# Editing a helical minibinder against HPr

The target is the phosphocarrier protein HPr from Psittacicella, a small protein of the kind bacteria use to relay phosphate during sugar uptake. All the structures and binding changes here are computed, and none has been confirmed by measurement.

Target sequence: MTVSKDLIITAPHGIHMRPATAFAKAAKEFESKVTITAAGETVSAKSPVKIISLNLAKDTAITLTCDGADEEKALETLSALINTLE

Starting binder, 69 residues: SLEEEVARAIASVRSPEARAAYAPLWDEMQEMAREADARPGADRQRRLVRRLLRQLRELIREERAEEAQ

Predicted complex (target, then binder):
Amino acid sequence: MTVSKDLIITAPHGIHMRPATAFAKAAKEFESKVTITAAGETVSAKSPVKIISLNLAKDTAITLTCDGADEEKALETLSALINTLE
Amino acid sequence: SLEEEVARAIASVRSPEARAAYAPLWDEMQEMAREADARPGADRQRRLVRRLLRQLRELIREERAEEAQ
Repeated sequence: MTVSKDLIITAPHGIHMRPATAFAKAAKEFESKVTITAAGETVSAKSPVKIISLNLAKDTAITLTCDGADEEKALETLSALINTLE
Repeated sequence: SLEEEVARAIASVRSPEARAAYAPLWDEMQEMAREADARPGADRQRRLVRRLLRQLRELIREERAEEAQ
């Protein structure tokens, strides 16, 4: 079973090295597999390098997907987090 | 080489907190740089490593600017 949520990046400078690292660290706290999809490319959200590779600028549409035992908690927490980082 | 450039940039990070927070990132960057150096035709991987280097250097610049305040 998986859960997903569509989001828009609102961080003024996008998800670059600092916010990408913080998000990946938070995602690693969950057992669930966590992925980000942008423009048809899907990467693990537990890797800061992979997140940065998506080039997530402000106003980019993404889908955050969680699949695991704690998937609903992961989705709720991480979807609330991603737009507070800078 | 990219590997040497990455190692030099990482060595320029002063903050112990940043070194700890970004340790998995350093490991990934170094491995990717080593692979790109060893493999002809890894242009996409080389471009990603160079983009990561640019962002790391920006982070170092921000750190230095905060220290100067």

The binder lays its second and third helices across two stretches of HPr, one around M17 and R18 and the other running from S47 to N55. From helix 2, Y22 rests on the target's R18 and T21, while L25 lies against its M17, P48 and V49. The binder's E28 hydrogen-bonds to the target's S47 and, along with M32, leans on its V49.

From helix 3, L48 meets the target's S53, L52 covers its V49 and I52, and L56 sits on its M17. The binder's R51 hydrogen-bonds to the target backbone at I52 and S53, and Q55 does the same at M17. Farther along, the binder's E62 forms a salt bridge with the target's R18.

Every edit is to the binder. Each mutant is built on the current lead and compared with it, beginning with the starting design.

1. L59I changes a helix 3 leucine that only grazes the target's M17 and R18. Scored against the target, it shows a predicted gain in affinity. The isoleucine settles onto M17, and the binder's L52 now reaches that methionine too, although R51 loses its hydrogen bond to the target's S53 backbone. Branching closer to the main chain probably puts nonpolar bulk where the methionine can use it. This mutant becomes the current lead.

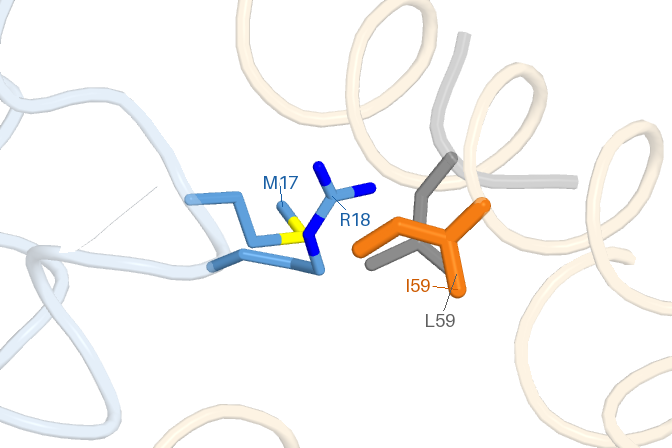
L59I beside the target's M17 and R18, with the old side chain in gray, the new one in orange and target residues in blue. Only one of the repeated predictions is pictured each time, with dashes for its possible hydrogen bonds; the text counts only contacts that most of the models share.

2. L52F puts a ring in place of the helix 3 leucine that lies against the target's M17, V49 and I52. The predicted change in binding is a large decrease. The mutant has no reliable docked position, so its contacts can't be read. Phenylalanine is suitably hydrophobic, but it may be too broad and rigid for a space that leucine already fills. The edit is dropped.

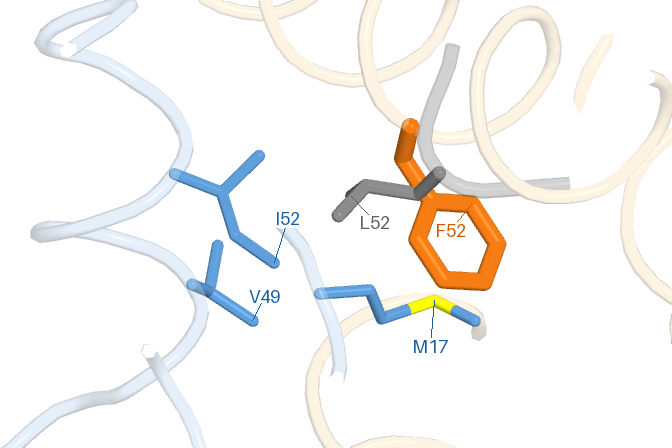
L52F with the target's M17, V49 and I52.

3. A18D adds a negative charge on helix 2, where the alanine has no steady contact with HPr. The thing to know about this edit is that it is expected to leave the interaction about as it was. The aspartate only brushes the target's R18. Opposite charges at an exposed edge may be worth little unless they pair closely, and the current lead keeps its alanine.

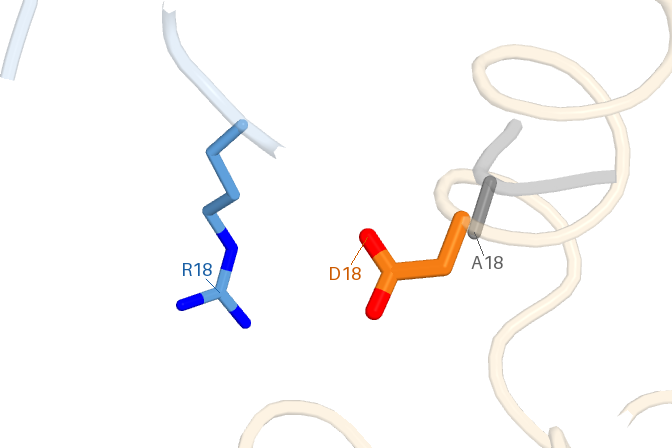
A18D near the target's R18.

4. E28Y replaces the helix 2 glutamate that hydrogen-bonds to the target's S47 and leans on V49. Against the target, the mutant shows a large loss in predicted affinity, and no trustworthy pose emerges. Tyrosine can hydrogen-bond, but its hydroxyl sits at the far end of a bulky ring and is probably a poor substitute for a carboxylate here. E28 stays.

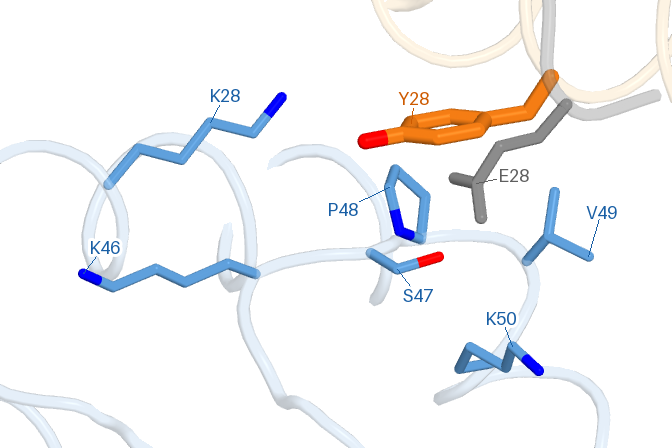
E28Y among the target's K28 and K46 through K50.

5. P24Y/M29W brings two aromatic residues into helix 2. The proline lightly touches the target's K28 and P48, and the methionine rests on the target's M17. The computed binding change is a large decrease, with no dependable placement on HPr. Either ring could crowd the interface, or losing the proline could reshape the helix. This mutant can't separate those possibilities, and neither edit is kept.

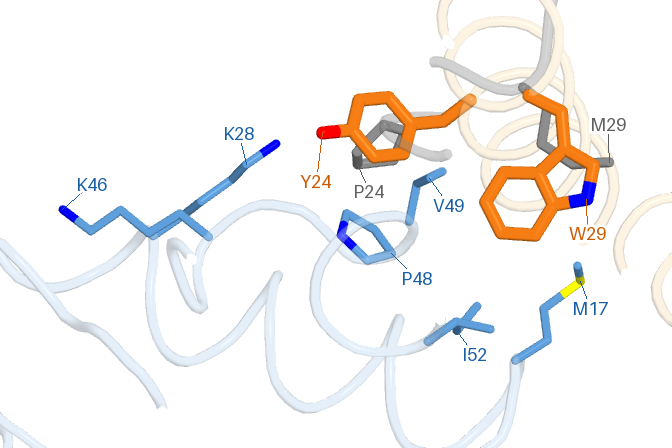
P24Y/M29W laid onto the earlier design's pose, with the target's M17, K28, P48, V49 and I52.

6. E62D shortens the helix 3 glutamate that forms a salt bridge with the target's R18. This edit is predicted to weaken the interaction, and the pose becomes uncertain. Aspartate keeps the charge but has less reach and is less comfortable in a helix, either of which could account for the loss. The current lead is unchanged.

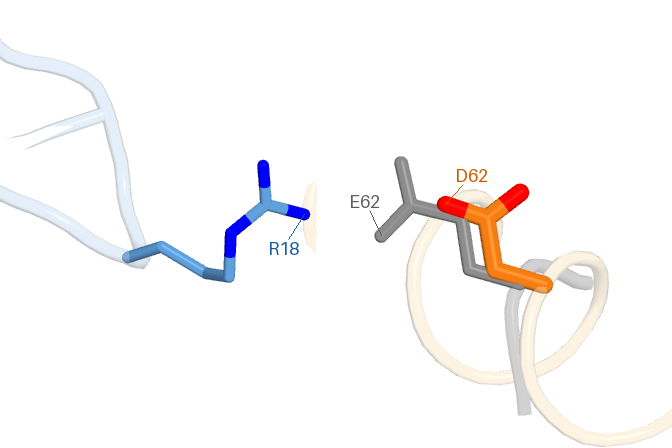
E62D laid onto the earlier design's pose, beside the target's R18.

7. E28I puts a nonpolar side chain in place of the glutamate that meets the target's S47 and V49. The result is a loss in modelled affinity. Isoleucine still touches V49 but cannot hydrogen-bond to S47, and the binder's R51 also lets go of the target's I52 backbone. Covering the valine seems to be only part of this position's job, so the glutamate remains.

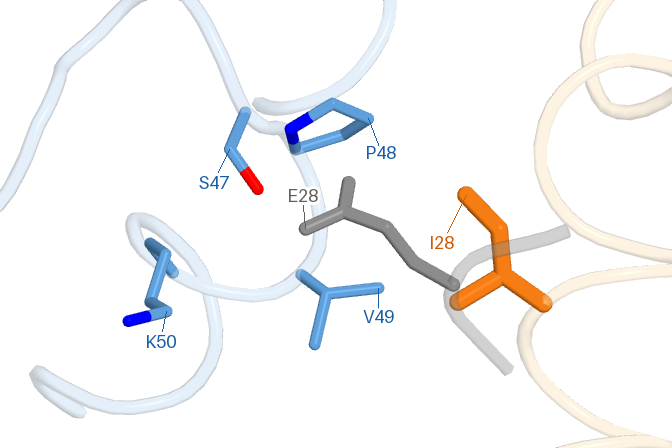
E28I with the target's S47, P48, V49 and K50.

8. L25G removes the side chain of a helix 2 leucine that, in the current lead, sits on the target's M17 and P48. The predicted change in binding is a decrease, and the mutant finds no convincing pose. Glycine offers P48 no side chain to rest against and tends to loosen a helix, and both effects may contribute. The edit is set aside.

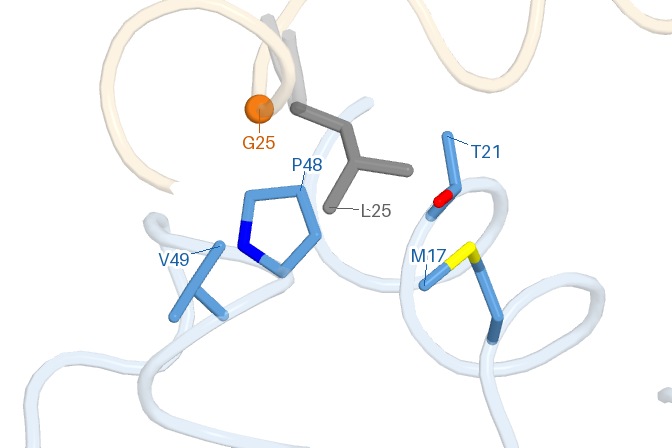
L25G with the target's M17, T21, P48 and V49.

9. A21S adds a hydroxyl to a helix 2 alanine that just skims the target's T21. This mutant is expected to bind about as well as the current lead. The serine makes no lasting contact with HPr, so it apparently trades one small, mostly idle side chain for another. It is not carried forward.

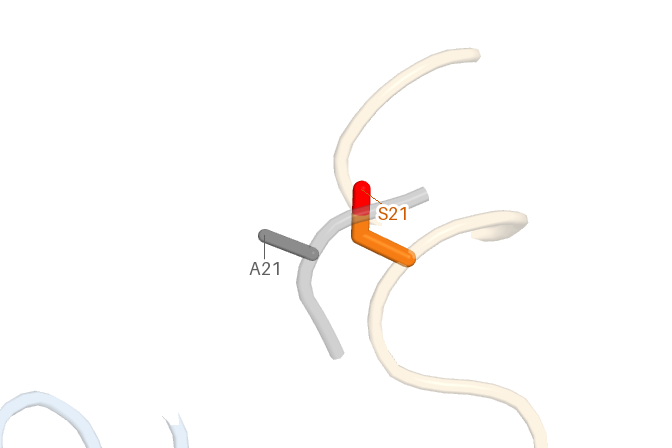
A21S, with no target residue close enough to be drawn.

10. A21F puts a much larger side chain at the same spot, where alanine hardly reaches the target's T21. Scored against HPr, it gives a predicted gain in affinity. The ring lies along the target helix on T21, A22 and K25, and the binder's R51 recovers its hydrogen bond to the target's S53 backbone. The likely benefit is newly covered surface, since threonine's methyl group, alanine and the hydrocarbon stem of lysine all suit an aromatic face. The current lead now carries A21F/L59I.

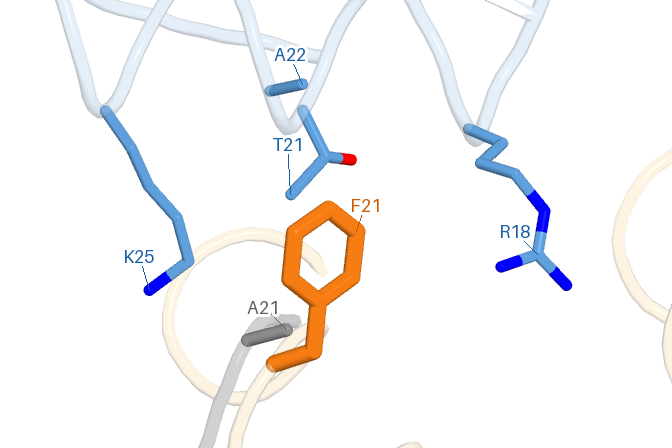
A21F with the target's R18, T21, A22 and K25.

11. P24Q replaces the helix 2 proline, which makes only glancing contact with the target's K28. The computed change in binding is a large decrease, and the docking is no longer reliable. So light a contact doesn't explain that. Both mutants that remove this proline fare badly, which suggests it helps set the shape of helix 2. P24 stays.

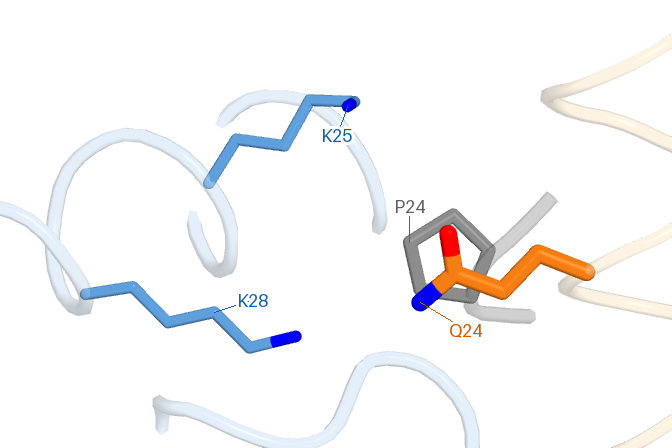
P24Q laid onto the earlier design's pose, near the target's K25 and K28.

12. F21E/R44K swaps out the ring lying on the target's T21, A22 and K25, along with a helix 3 arginine that forms a salt bridge with the target's E41. The pair is predicted to weaken the interaction greatly. The new glutamate barely reaches the target's R18 and T21, and the lysine has no steady partner on HPr. Both sites lose contacts, so this mutant alone can't apportion the cost. Neither edit is kept.

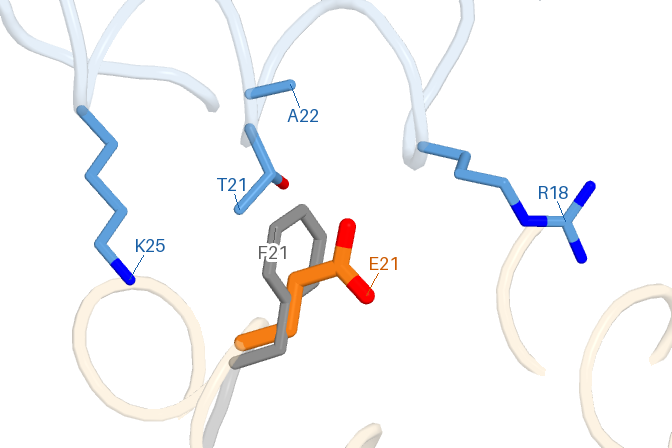
The F21E edit of this pair, with the target's R18, T21, A22 and K25.

13. E28R reverses the charge of the glutamate that rests on the target's S47 and V49 and hydrogen-bonds to the serine. The mutant shows a large loss in predicted affinity and has no credible pose. Arginine is longer, cannot accept a hydrogen bond as a carboxylate does, and may be repelled by the target's nearby K50. The current lead holds.

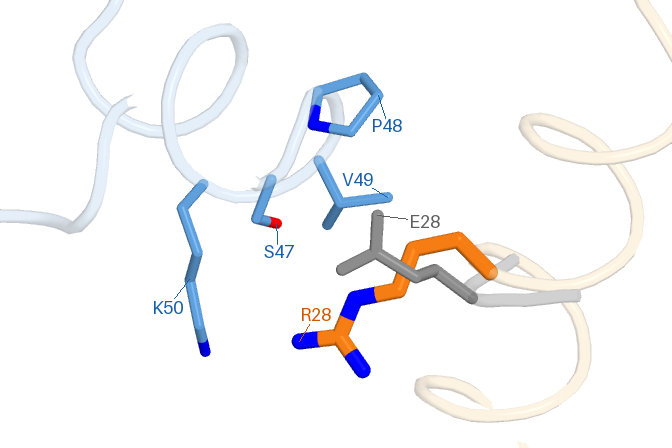
E28R laid onto the earlier design's pose, with the target's S47, P48, V49 and K50.

14. E28D keeps the charge facing the target's S47 and V49 but shortens the side chain by one carbon. The predicted binding change is a decrease. Aspartate preserves the local contacts and even adds a hydrogen bond to the V49 backbone. Elsewhere, the binder's F21 shifts from the target's K25 toward R18, and P24 meets K25. The binder's R51 also loses the target's S53 backbone, and L52 leaves M17. The shorter reach may pull the whole binder into a poorer fit, so glutamate is retained.

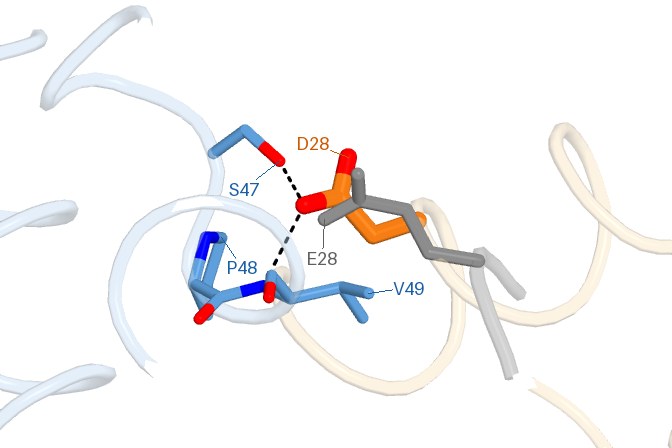
E28D with the target's S47, P48 and V49.

15. F21E, this time alone, replaces the ring that covers the target's T21, A22 and K25. It is expected to weaken the interaction sharply. The glutamate only grazes T21, and the binder's Y22 loses touch with the target's M17. No salt bridge forms with the target's R18 or K25, so this patch appears to favor nonpolar cover over an opposite charge. The edit is enough to produce a large predicted loss without R44K, and F21 stays.

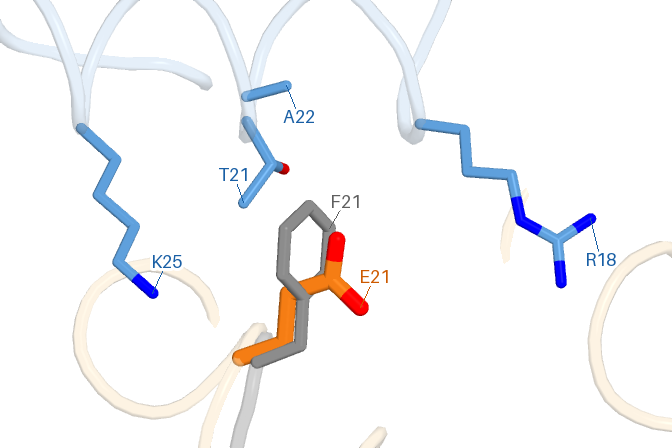
F21E with the target's R18, T21, A22 and K25.

16. F21L/R51F changes the same ring on the target's T21, A22 and K25, plus the helix 3 arginine that hydrogen-bonds to the target backbone at I52 and S53. Modelled affinity falls steeply, and the pose can't be trusted. Leucine offers less flat surface than phenylalanine, and a ring at position 51 can't make the arginine's hydrogen bonds. Either edit could be responsible, and both are dropped.

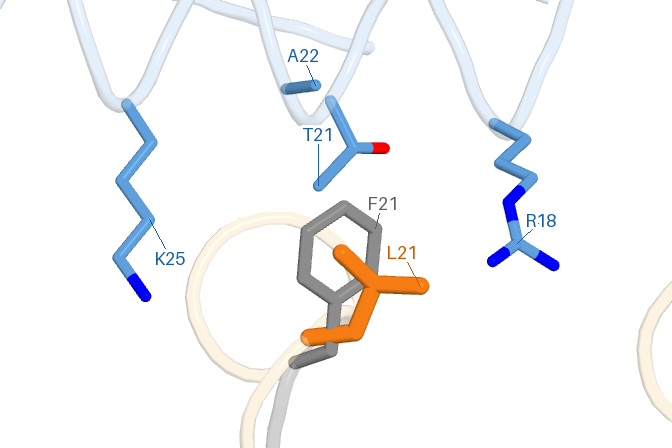
The F21L edit of this pair, with the target's R18, T21, A22 and K25.

17. E62P puts proline into helix 3, at a glutamate that in the current lead only brushes the target's R18. The computed change in binding is a decrease. Proline makes no steady contact, and the binder's Q55 comes off the target's H16, though F21 picks up R18. Proline and aspartate both suit the middle of a helix less well than glutamate does, so helix stability may matter here as much as the salt bridge. E62 is kept.

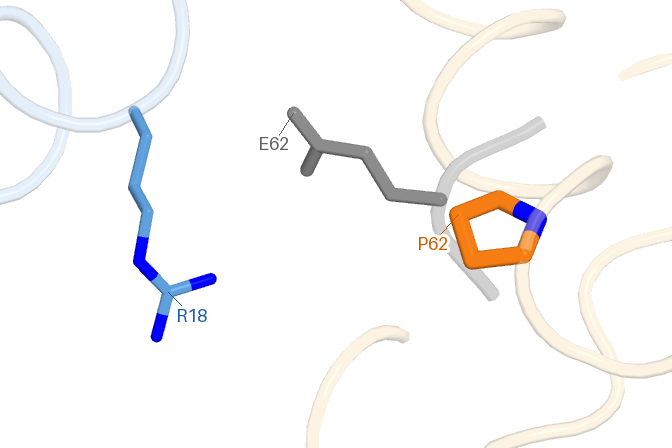
E62P near the target's R18.

18. L25A/E66R trims the helix 2 leucine on the target's M17 and P48, and reverses the charge of a glutamate near the end of helix 3 that has no steady target contact. The pair is predicted to strengthen the interaction greatly. Alanine keeps P48 but gives up M17, while the arginine has no lasting contact either. The binder's F21 gains the target's R18, and E28 adds a hydrogen bond to the target's V49 backbone. In exchange, R51 loses the target's S53 backbone and L56 leaves M17. A smaller residue at 25 may let helix 2 sit closer while keeping the methyl group and helical preference that glycine lacks. R66 could also act indirectly, and since neither edit is tried alone, the credit belongs to the pair. Both are carried forward.

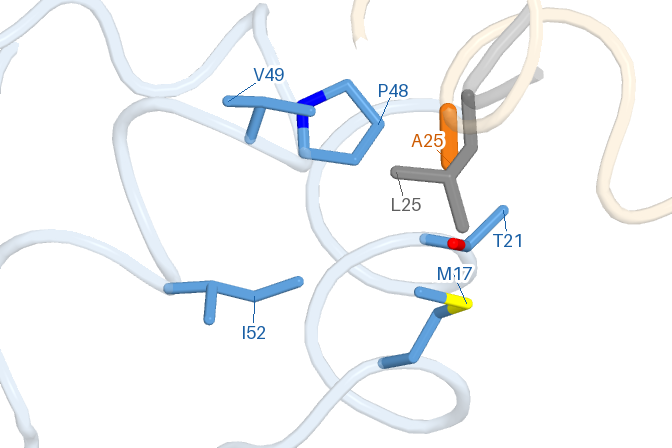
The L25A edit of this pair, with the target's M17, T21, P48, V49 and I52.

That mutant is the best design overall. It carries A21F/L25A/L59I/E66R, docks in a confidently modelled pose, and is predicted to bind far better than the starting design.

Final sequence: SLEEEVARAIASVRSPEARAFYAPAWDEMQEMAREADARPGADRQRRLVRRLLRQLREIIREERAREAQ

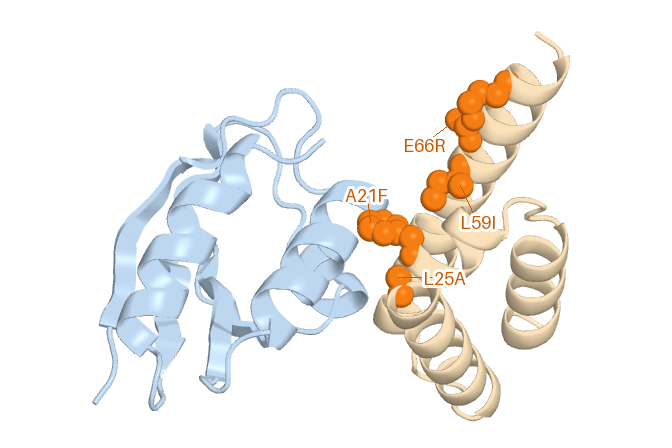
The whole final complex, with the target in pale blue, the binder in pale orange and the side chains that differ from the start as orange spheres.

So what does HPr want from a binder? The predictions favor well-fitted nonpolar cover around the target's M17, which in the final design is met by the binder's Y22, W26, L52, Q55 and I59. Isoleucine is preferred to leucine at 59, and leucine to phenylalanine at 52, where it also covers the target's V49 and I52. An aromatic ring at binder position 21 suits the target's R18, T21, A22 and K25. Alanine at 25 works against the target's P48, at least when accompanied by R66.

On the polar side, the predictions favor glutamate at binder position 28, whose length and carboxylate appear to fit the target's S47 and V49 backbone better than any replacement tried. The binder's R51 and Q55 hydrogen-bond to the target backbone at I52 and M17, though neither is edited on its own. Proline at 24 and glutamate at 62 are worth keeping despite their light contacts. The predictions argue against added bulk at 52, an acid at 21, glycine at 25, and aspartate or proline at 62. They also discourage adding a charge simply because an opposite one lies nearby on the target.